The site on this DUF2922 domain-containing protein from Companilactobacillus posed a mixed chemical problem. Hydrophobic side chains were spread over strands, a helix and a loop, with lysines and polar groups close beside them. A binder, here a nanobody (VHH), had to cover the nonpolar surface while leaving those groups either paired or open to water.

Target sequence: MKKLQLTFKTAKGQKRNLVLNYVSAELDTPTVRKAMDKIVASQLFEKDTVQLYTKVVGAKYVERTETSLFQEDMAV

Starting nanobody: QLQLVESGGGLVQAGGSLRLSCTASGSTDIMGWFRQGPGKEREFVAYIIVDVSLIYYADSVKGRFTISRDNAKNTLYLQMNSLKSEDTAVYYCAAYSSSYPPLNVWGKGTRVTVSS

A model of the two together, with the target as the first chain:
């Protein structure tokens, strides 16, 4: 299962991630950057008087893969 | 000027469902739902980045609420299932448009009351 992780700076200069779980297709870099620029420009996202997404830092896809080496039988 | 018109609020019993609608008067780049419960700060619920259909939900509503959009009608929907008393709030539609001033706009809100 792939997650798209968007990283921003808050108005206080701290890093903050926005993680999207239900991305139906891999987006290319220009598309993701444009979406992040819109989030920054919107100024819609504020908590405790701090704008959460003020500067684009980066974006990545994150995927966890498990390869089973061994599992003992558990009776039903 | 970009305008947002919400509808669909009302009184519903816990465990019930409601569907909210928000129609924009023009094209938008981001649309979403926020809510403010009694005595609480306005909080994020869900939003969509329109042209790429990227959707994000607050943890408190994941699996219960579904956001969707009818592109032809410029209408955003919020399907709210398995409603809880904690979902009682005024629900606001909000939008960002790079094309229409003001750049971000809020609806007047629609009230949702979930009774036990």
């Amino acid at each position: 299962m792939k997650k798209l992780q968007l990283t921003f700076k808050t108005a206080k200069g701290q890093k903050r991630n926005l993680v999207l779980n239900y991305v139906s297709a891999e987006l290319d870099t220009p598309t993701v950057r444009k979406a992040m620029d819109k989030i920054v420009a919107s100024q819609l996202f504020e908590k405790d008087t701090v704008q959460l997404y003020t500067k684009v830092v980066g974006a990545k896809y994150v995927e966890r893969t498990e390869t089973s080496l061994f599992q003992e039988d558990m009776a039903v | 000027q970009l305008q947002l018109v919400e509808s669909g609020g009302g009184l519903v019993q816990a465990g019930g469902s409601l569907r909210l609608s928000c129609t924009a008067s023009g094209s938008t780049d981001i649309m979403g739902w926020f809510r403010q419960g009694p005595g609480k700060e306005r909080e994020f619920v869900a939003y969509i980045i329109v042209d790429v259909s990227l959707i994000y939900y607050a943890d408190s509503v994941k699996g219960r609420f579904t956001i969707s959009r009818d592109n032809a009608k410029n209408t955003l929907y919020l399907q709210m299932n398995s409603l809880k008393s904690e979902d009682t709030a005024v629900y606001y539609c909000a939008a960002y448009s790079s094309s229409y001033p003001p750049l971000n706009v809020w609806g007047k809100g629609t009230r949702v009351t979930v009774s036990s």

Numbering ran sequentially along each chain, without an antibody scheme. All structures and effects described here were predicted, and none rested on measurement. Each mutant was made from and compared with the working design, the best nanobody up to that point. Substitutions always refer to the binder.

## Mutant 1: I30V/Y96S

In the starting design, binder I30 lay against target K38 and I39, and binder Y96 covered target K38, A41 and S42. The predicted effect of I30V/Y96S was negative, and the starting design was kept. V30 touched target K38 and S42 but lost I39, while S96 retained only S42. Although binder I49 picked up target K38, the smaller side chains probably left the helix less well covered.

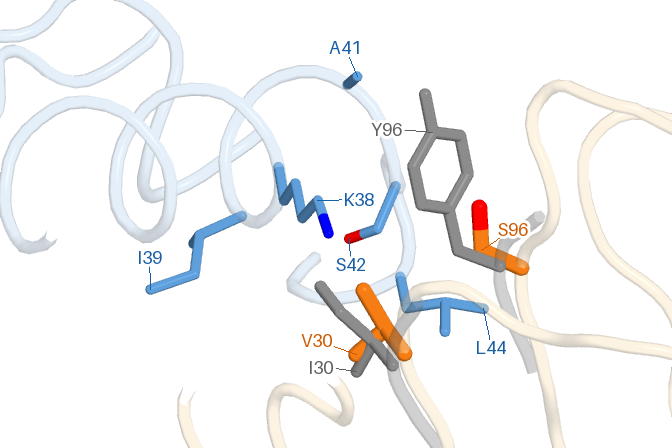
I30V/Y96S beside target K38, I39, A41 and S42, with old side chains in gray, new ones in orange and target residues in blue. Here and below, any dashes link polar atoms that lie close in one sampled model; only those that persist from model to model count as bonds in the text.

## Mutant 2: Y47W/L54F

Binder Y47 rested on target F45, and binder L54 sat among target L4, L20 and L27. With Y47W/L54F, the nanobody was expected to be a stronger binder, and it became the working design. Both new residues kept the old partners, with W47 adding target L18 and F54 adding target A35, while binder V52 drew away from target T31. Larger aromatic surfaces plausibly filled this hydrophobic region better, though their separate contributions were unresolved.

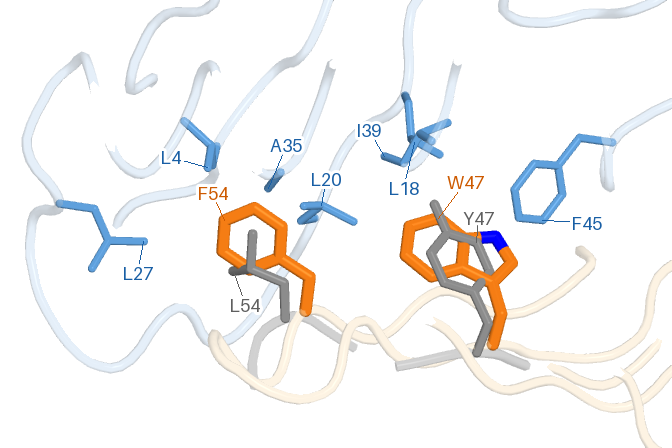
Y47W/L54F among target L4, L18, L20, L27, A35 and F45.

## Mutant 3: I30G/Y96F

I30G removed the side chain that touched target K38 and I39, and Y96F took the hydroxyl off the ring beside target A41 and S42. The predicted effect was strongly negative, so neither was retained. No reliable bound arrangement emerged. Glycine offers little packing surface and loosens the backbone, a likely cost here, but the missing hydroxyl could also have mattered.

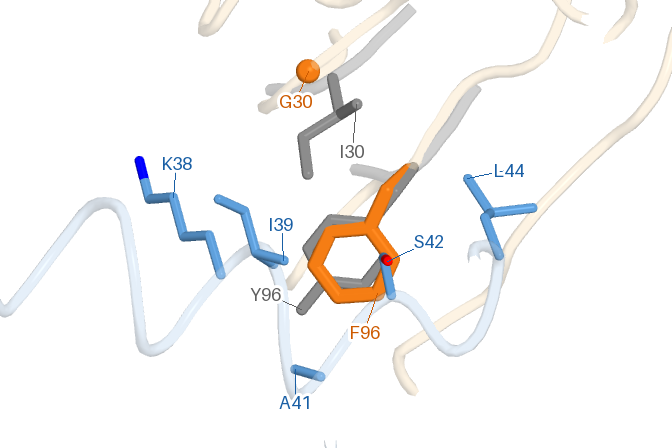
I30G/Y96F near target K38, I39, A41 and S42.

## Mutant 4: I30L/P102Y

I30L shifted the branch point of the residue against target K38 and I39, while P102Y replaced a proline with no consistent target partner. Predicted binding was essentially unchanged, and the working design stayed. L30 touched target I39 and F45, and Y102 found no lasting contact. Binder W47 gained target I39, and binder A94 gained target L44. The rearranged packing seemed to be a roughly even trade.

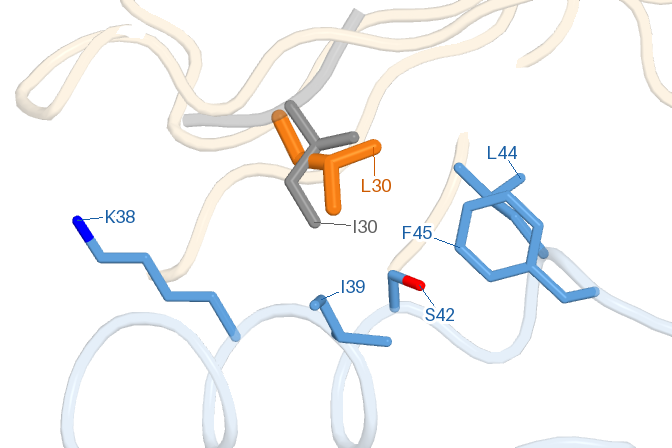
I30L with target K38, I39, L44 and F45.

## Mutant 5: V52W/F54V

V52W enlarged a residue that only grazed target T31 and A35, and F54V shrank the one lodged among target L4, L20, L27 and A35. This mutant was expected to be a weaker binder and was dropped. W52 reached target L27, T31 and A35, but V54 held only L20. Bulk added nearby apparently could not replace a ring within the leucine cluster.

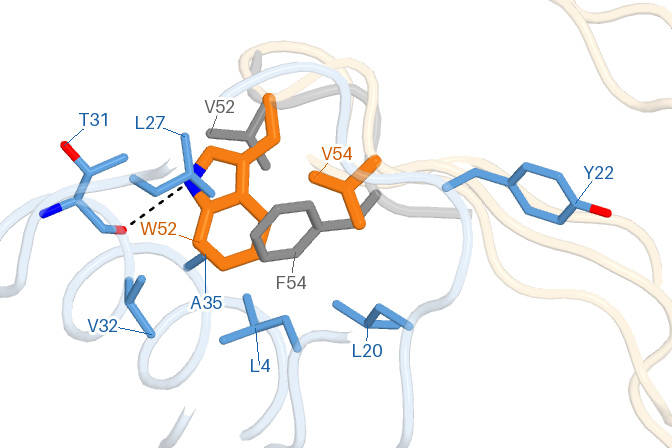
V52W/F54V amid target L4, L20, L27, T31 and A35.

## Mutant 6: I30V/F54S

I30V trimmed the contact surface offered to target K38 and I39, and F54S removed the ring facing target L4, L20, L27 and A35. A large negative effect was predicted, leaving the working design in place. The complex could not be modelled with confidence. A small polar serine seemed poorly suited to a group of leucines, although I30V may have added to the loss.

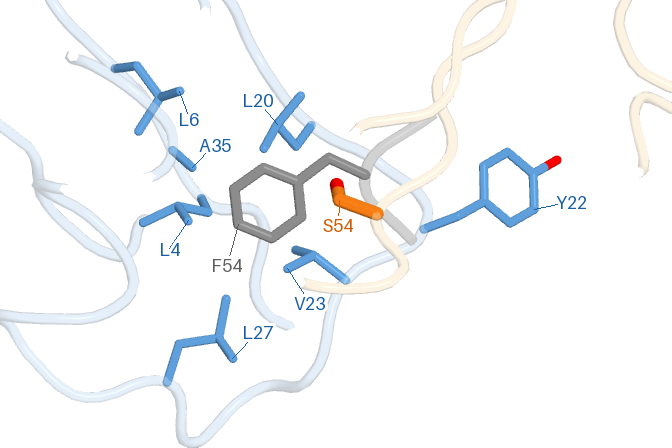
F54S facing target L4, L20, L27 and A35.

## Mutant 7: W47L/V52Y/I55V/Y96R

Before W47L/V52Y/I55V/Y96R, binder W47 met target L18 and F45, and binder Y96 met target A41 and S42. Binder V52 merely brushed target T31 and A35, as binder I55 did target L20. The mutant was expected to be a much weaker binder and was set aside. Its placement was too uncertain to assign contacts. Possible causes included the loss of both aromatic contacts and a new positive charge near target K38.

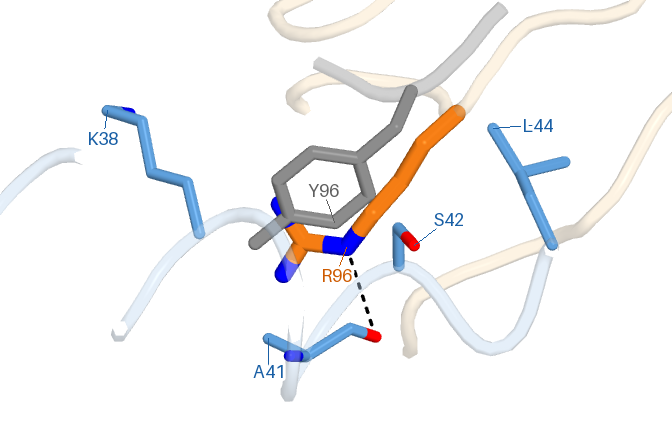
Y96R next to target K38, A41, S42 and L44.

## Mutant 8: D29E/W47Y

D29E lengthened the acid that formed a salt bridge with target K38, and W47Y restored tyrosine where tryptophan spanned target L18 and F45. The predicted effect was negative, so D29 and W47 remained. E29 still touched target K38 but lost the salt bridge, and Y47 reached only target F45. Both conservative substitutions gave up an interaction, suggesting that reach and geometry mattered as well as chemical class.

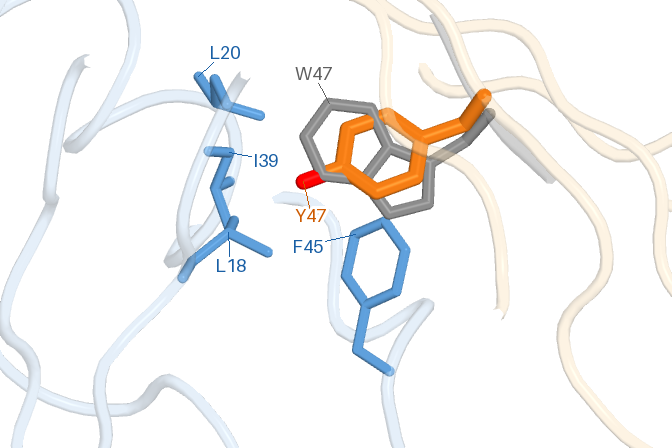
W47Y alongside target L18, L20, I39 and F45.

## Mutant 9: W47V/I49W/D51Q/Y96M

W47V/I49W changed the residues lying on target L18 and F45 and on target A35 and I39, respectively. Alongside them, D51Q/Y96M replaced a salt-bridge partner of target K38 and the ring over target A41 and S42. Binding was predicted to be far weaker, and nothing was carried forward. With no dependable model of the complex, the cause stayed open. Tryptophan may have crowded the helix, and neutral glutamine could not have preserved the charge pair.

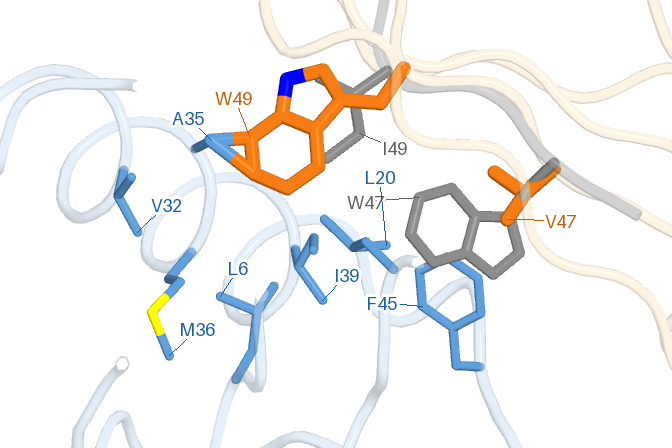
W47V/I49W with target L20, A35, I39 and F45.

## Mutant 10: I49L/P102Y

I49L reshaped the side chain on target A35 and I39, and P102Y again replaced the proline that lacked a steady partner. The predicted effect was positive, and both entered the working design. L49 kept the same partners, Y102 made no consistent contact, and binder W47 gained target I39. Leucine may have eased packing against the helix, but these small contact changes did not clearly explain the gain or assign it to either substitution.

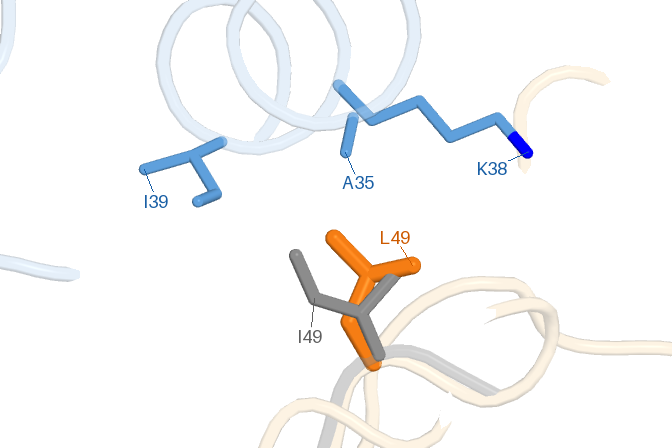
I49L against target A35, K38 and I39.

## Mutant 11: D29Y/D51Y/A94W/Y96Q

D29Y/D51Y replaced both acids paired with target K38. The accompanying A94W/Y96Q altered a residue skimming target L44 and the ring on target K38, A41 and S42. The result was expected to be a far weaker binder and was discarded.

The nanobody adopted a different pose. Y29 lay on target L18 and L20, Y51 on target F45, W94 on target Y22, and Q96 on target L20 and N21. Y29 and Q96 also hydrogen-bonded to the target backbone. Losing the salt bridges may have released the original orientation, and the new contacts evidently did not compensate.

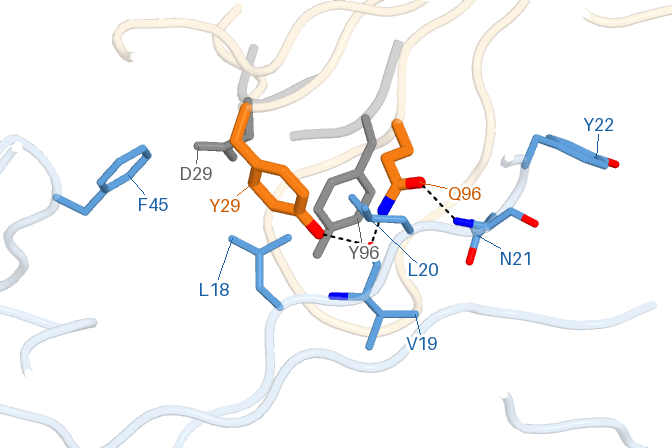
D29Y/Y96Q near target L18, V19, L20 and N21, with the old binder laid onto the new pose.

## Mutant 12: I30L/Y96H

Binder I30 now contacted target K38, I39 and L44, while binder Y96 covered target K38, A41 and S42. For I30L/Y96H, the predicted effect was strongly negative, and the pair was rejected. L30 touched target I39 and F45, and H96 kept only target A41 and S42. Binder F44 gained target F45, but binder L49 lost target I39. Since I30L had been tolerated in mutant 4, the smaller, more polar histidine was a reasonable suspect, though the backgrounds differed.

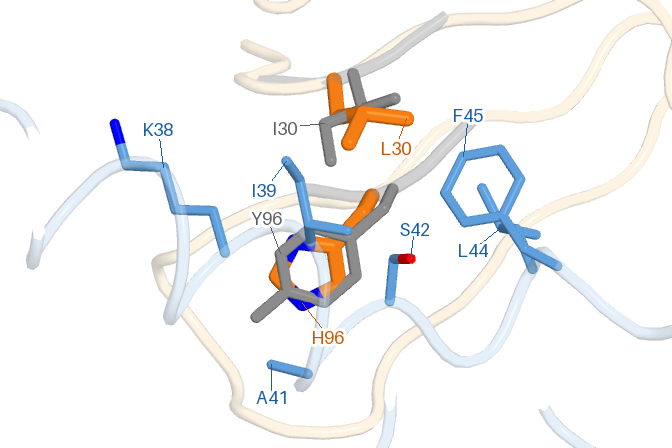
I30L/Y96H beside target K38, I39, A41, S42 and F45.

## Mutant 13: W47L/F54V/Y56K/N104F

W47L/F54V/Y56K removed rings that together covered target L4, L18, L20, V23, L27, A35, I39 and F45. N104F also replaced an amide that hydrogen-bonded to the backbone of target S42 and touched target L44. A much weaker binder was expected, so the working design stood. No convincing pose was found. Stripping so much aromatic surface, placing lysine by leucines and removing a hydrogen-bonding group could each have contributed.

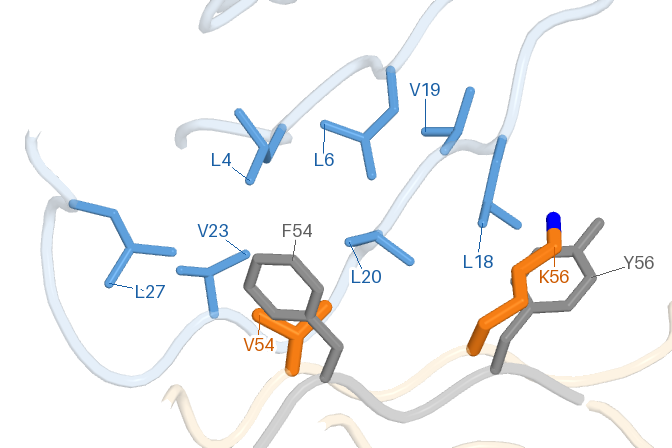
F54V/Y56K among target L4, L18, L20, V23 and L27.

## Mutant 14: W47M/L49V/F54Y/N104D

W47M/L49V altered the residues covering target L18, A35, I39 and F45. F54Y added a hydroxyl to the ring in the target's leucine cluster, and N104D put an acid in place of the amide bonded to target S42. The predicted effect was negative and large, and none was adopted. The binding geometry remained uncertain. Burying a hydroxyl among leucines may have been costly, as may the reduced packing or the loss of the amide's hydrogen-bond donor.

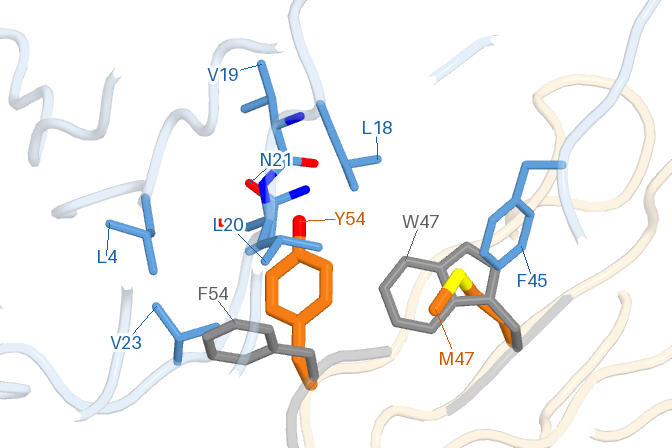
W47M/F54Y near target L4, L18, L20 and F45, with the mutant laid onto the earlier design's pose.

## Mutant 15: S98E/S99D/Y100T/L103T

S98E/S99D/Y100T/L103T changed residues in the binder's CDR3 loop, none of which had a stable target contact. This mutant was expected to be a stronger binder and became the working design. E98 lightly touched target K34 and K38, T103 grazed target A41, S42 and Q43, and D99 and T100 had no steady partners.

Binder Y102, itself unchanged, now packed against target A41 and Q43 and formed a backbone-to-backbone hydrogen bond with A41. The substitutions probably helped the loop settle at the helix end, and the acids may have complemented the lysines. No single substitution could be credited.

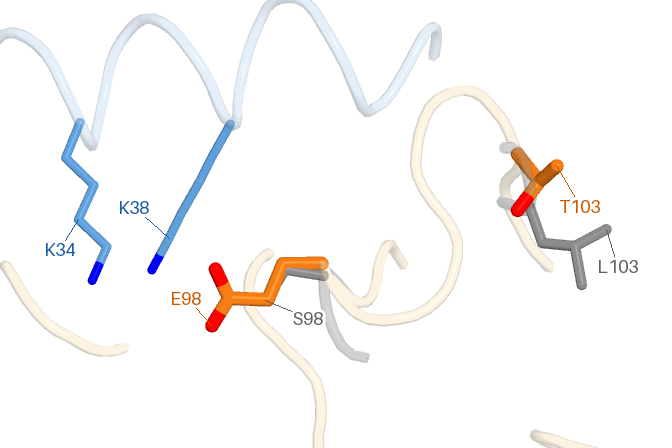
S98E/L103T with target K34 and K38.

## Mutant 16: V52A/Y96W/E98R/Y102T

V52A/E98R changed residues in light contact with the target helix. With them, Y96W enlarged the ring on target K38, A41 and S42, and Y102T removed the ring on target A41 and Q43. The predicted effect was strongly negative, and the working design was retained. No trustworthy pose remained to interpret. Arginine may have repelled the target lysines, while replacing the tyrosines may have unsettled the loop.

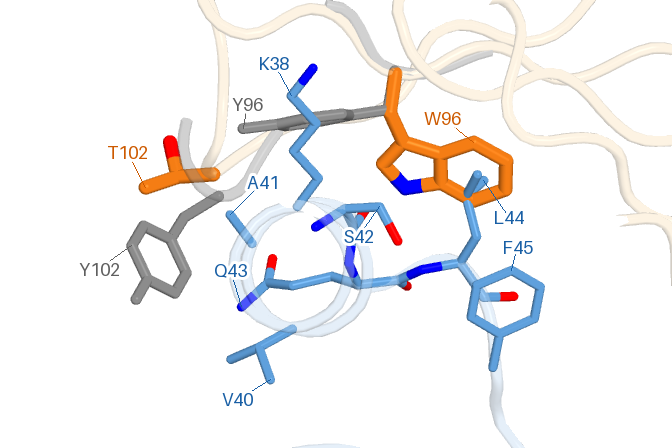
Y96W/Y102T near target K38, A41, S42 and Q43, with the mutant laid onto the earlier design's pose.

## The resulting design and the target's preferences

Mutant 15 was the best design overall and was expected to be a far stronger binder than the start, with a confidently modelled interface. It carried Y47W/I49L/L54F/S98E/S99D/Y100T/P102Y/L103T.

Final sequence: QLQLVESGGGLVQAGGSLRLSCTASGSTDIMGWFRQGPGKEREFVAWILVDVSFIYYADSVKGRFTISRDNAKNTLYLQMNSLKSEDTAVYYCAAYSEDTPYTNVWGKGTRVTVSS

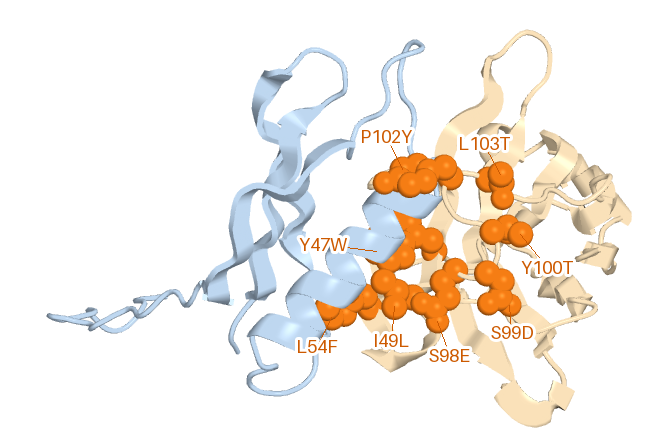
The whole final complex, with the target in pale blue, the binder in pale orange and side chains that differ from the start as orange spheres.

The predictions favored aromatic cover for the target's hydrophobic surface: binder F54 in the leucine cluster, W47 across target L18 and F45, and Y56 on target L18 and L20. Medium aliphatic side chains, binder I30 and L49, suited the helix around target I39, while binder F34 and W106 covered target L44.

At the polar edge, they favored binder D29 and D51 paired with target K38, tyrosines at binder 96 and 102 around target A41, and binder N104 hydrogen-bonded to the target backbone. A more acidic, less hydrophobic CDR3 was also preferred.

The predictions argued against small or polar residues at binder 54, shrinking 30 or 47, breaking the salt bridges and replacing Y96, even with another aromatic. These substitutions always came with others, so the cautions rested on recurring patterns rather than isolated effects.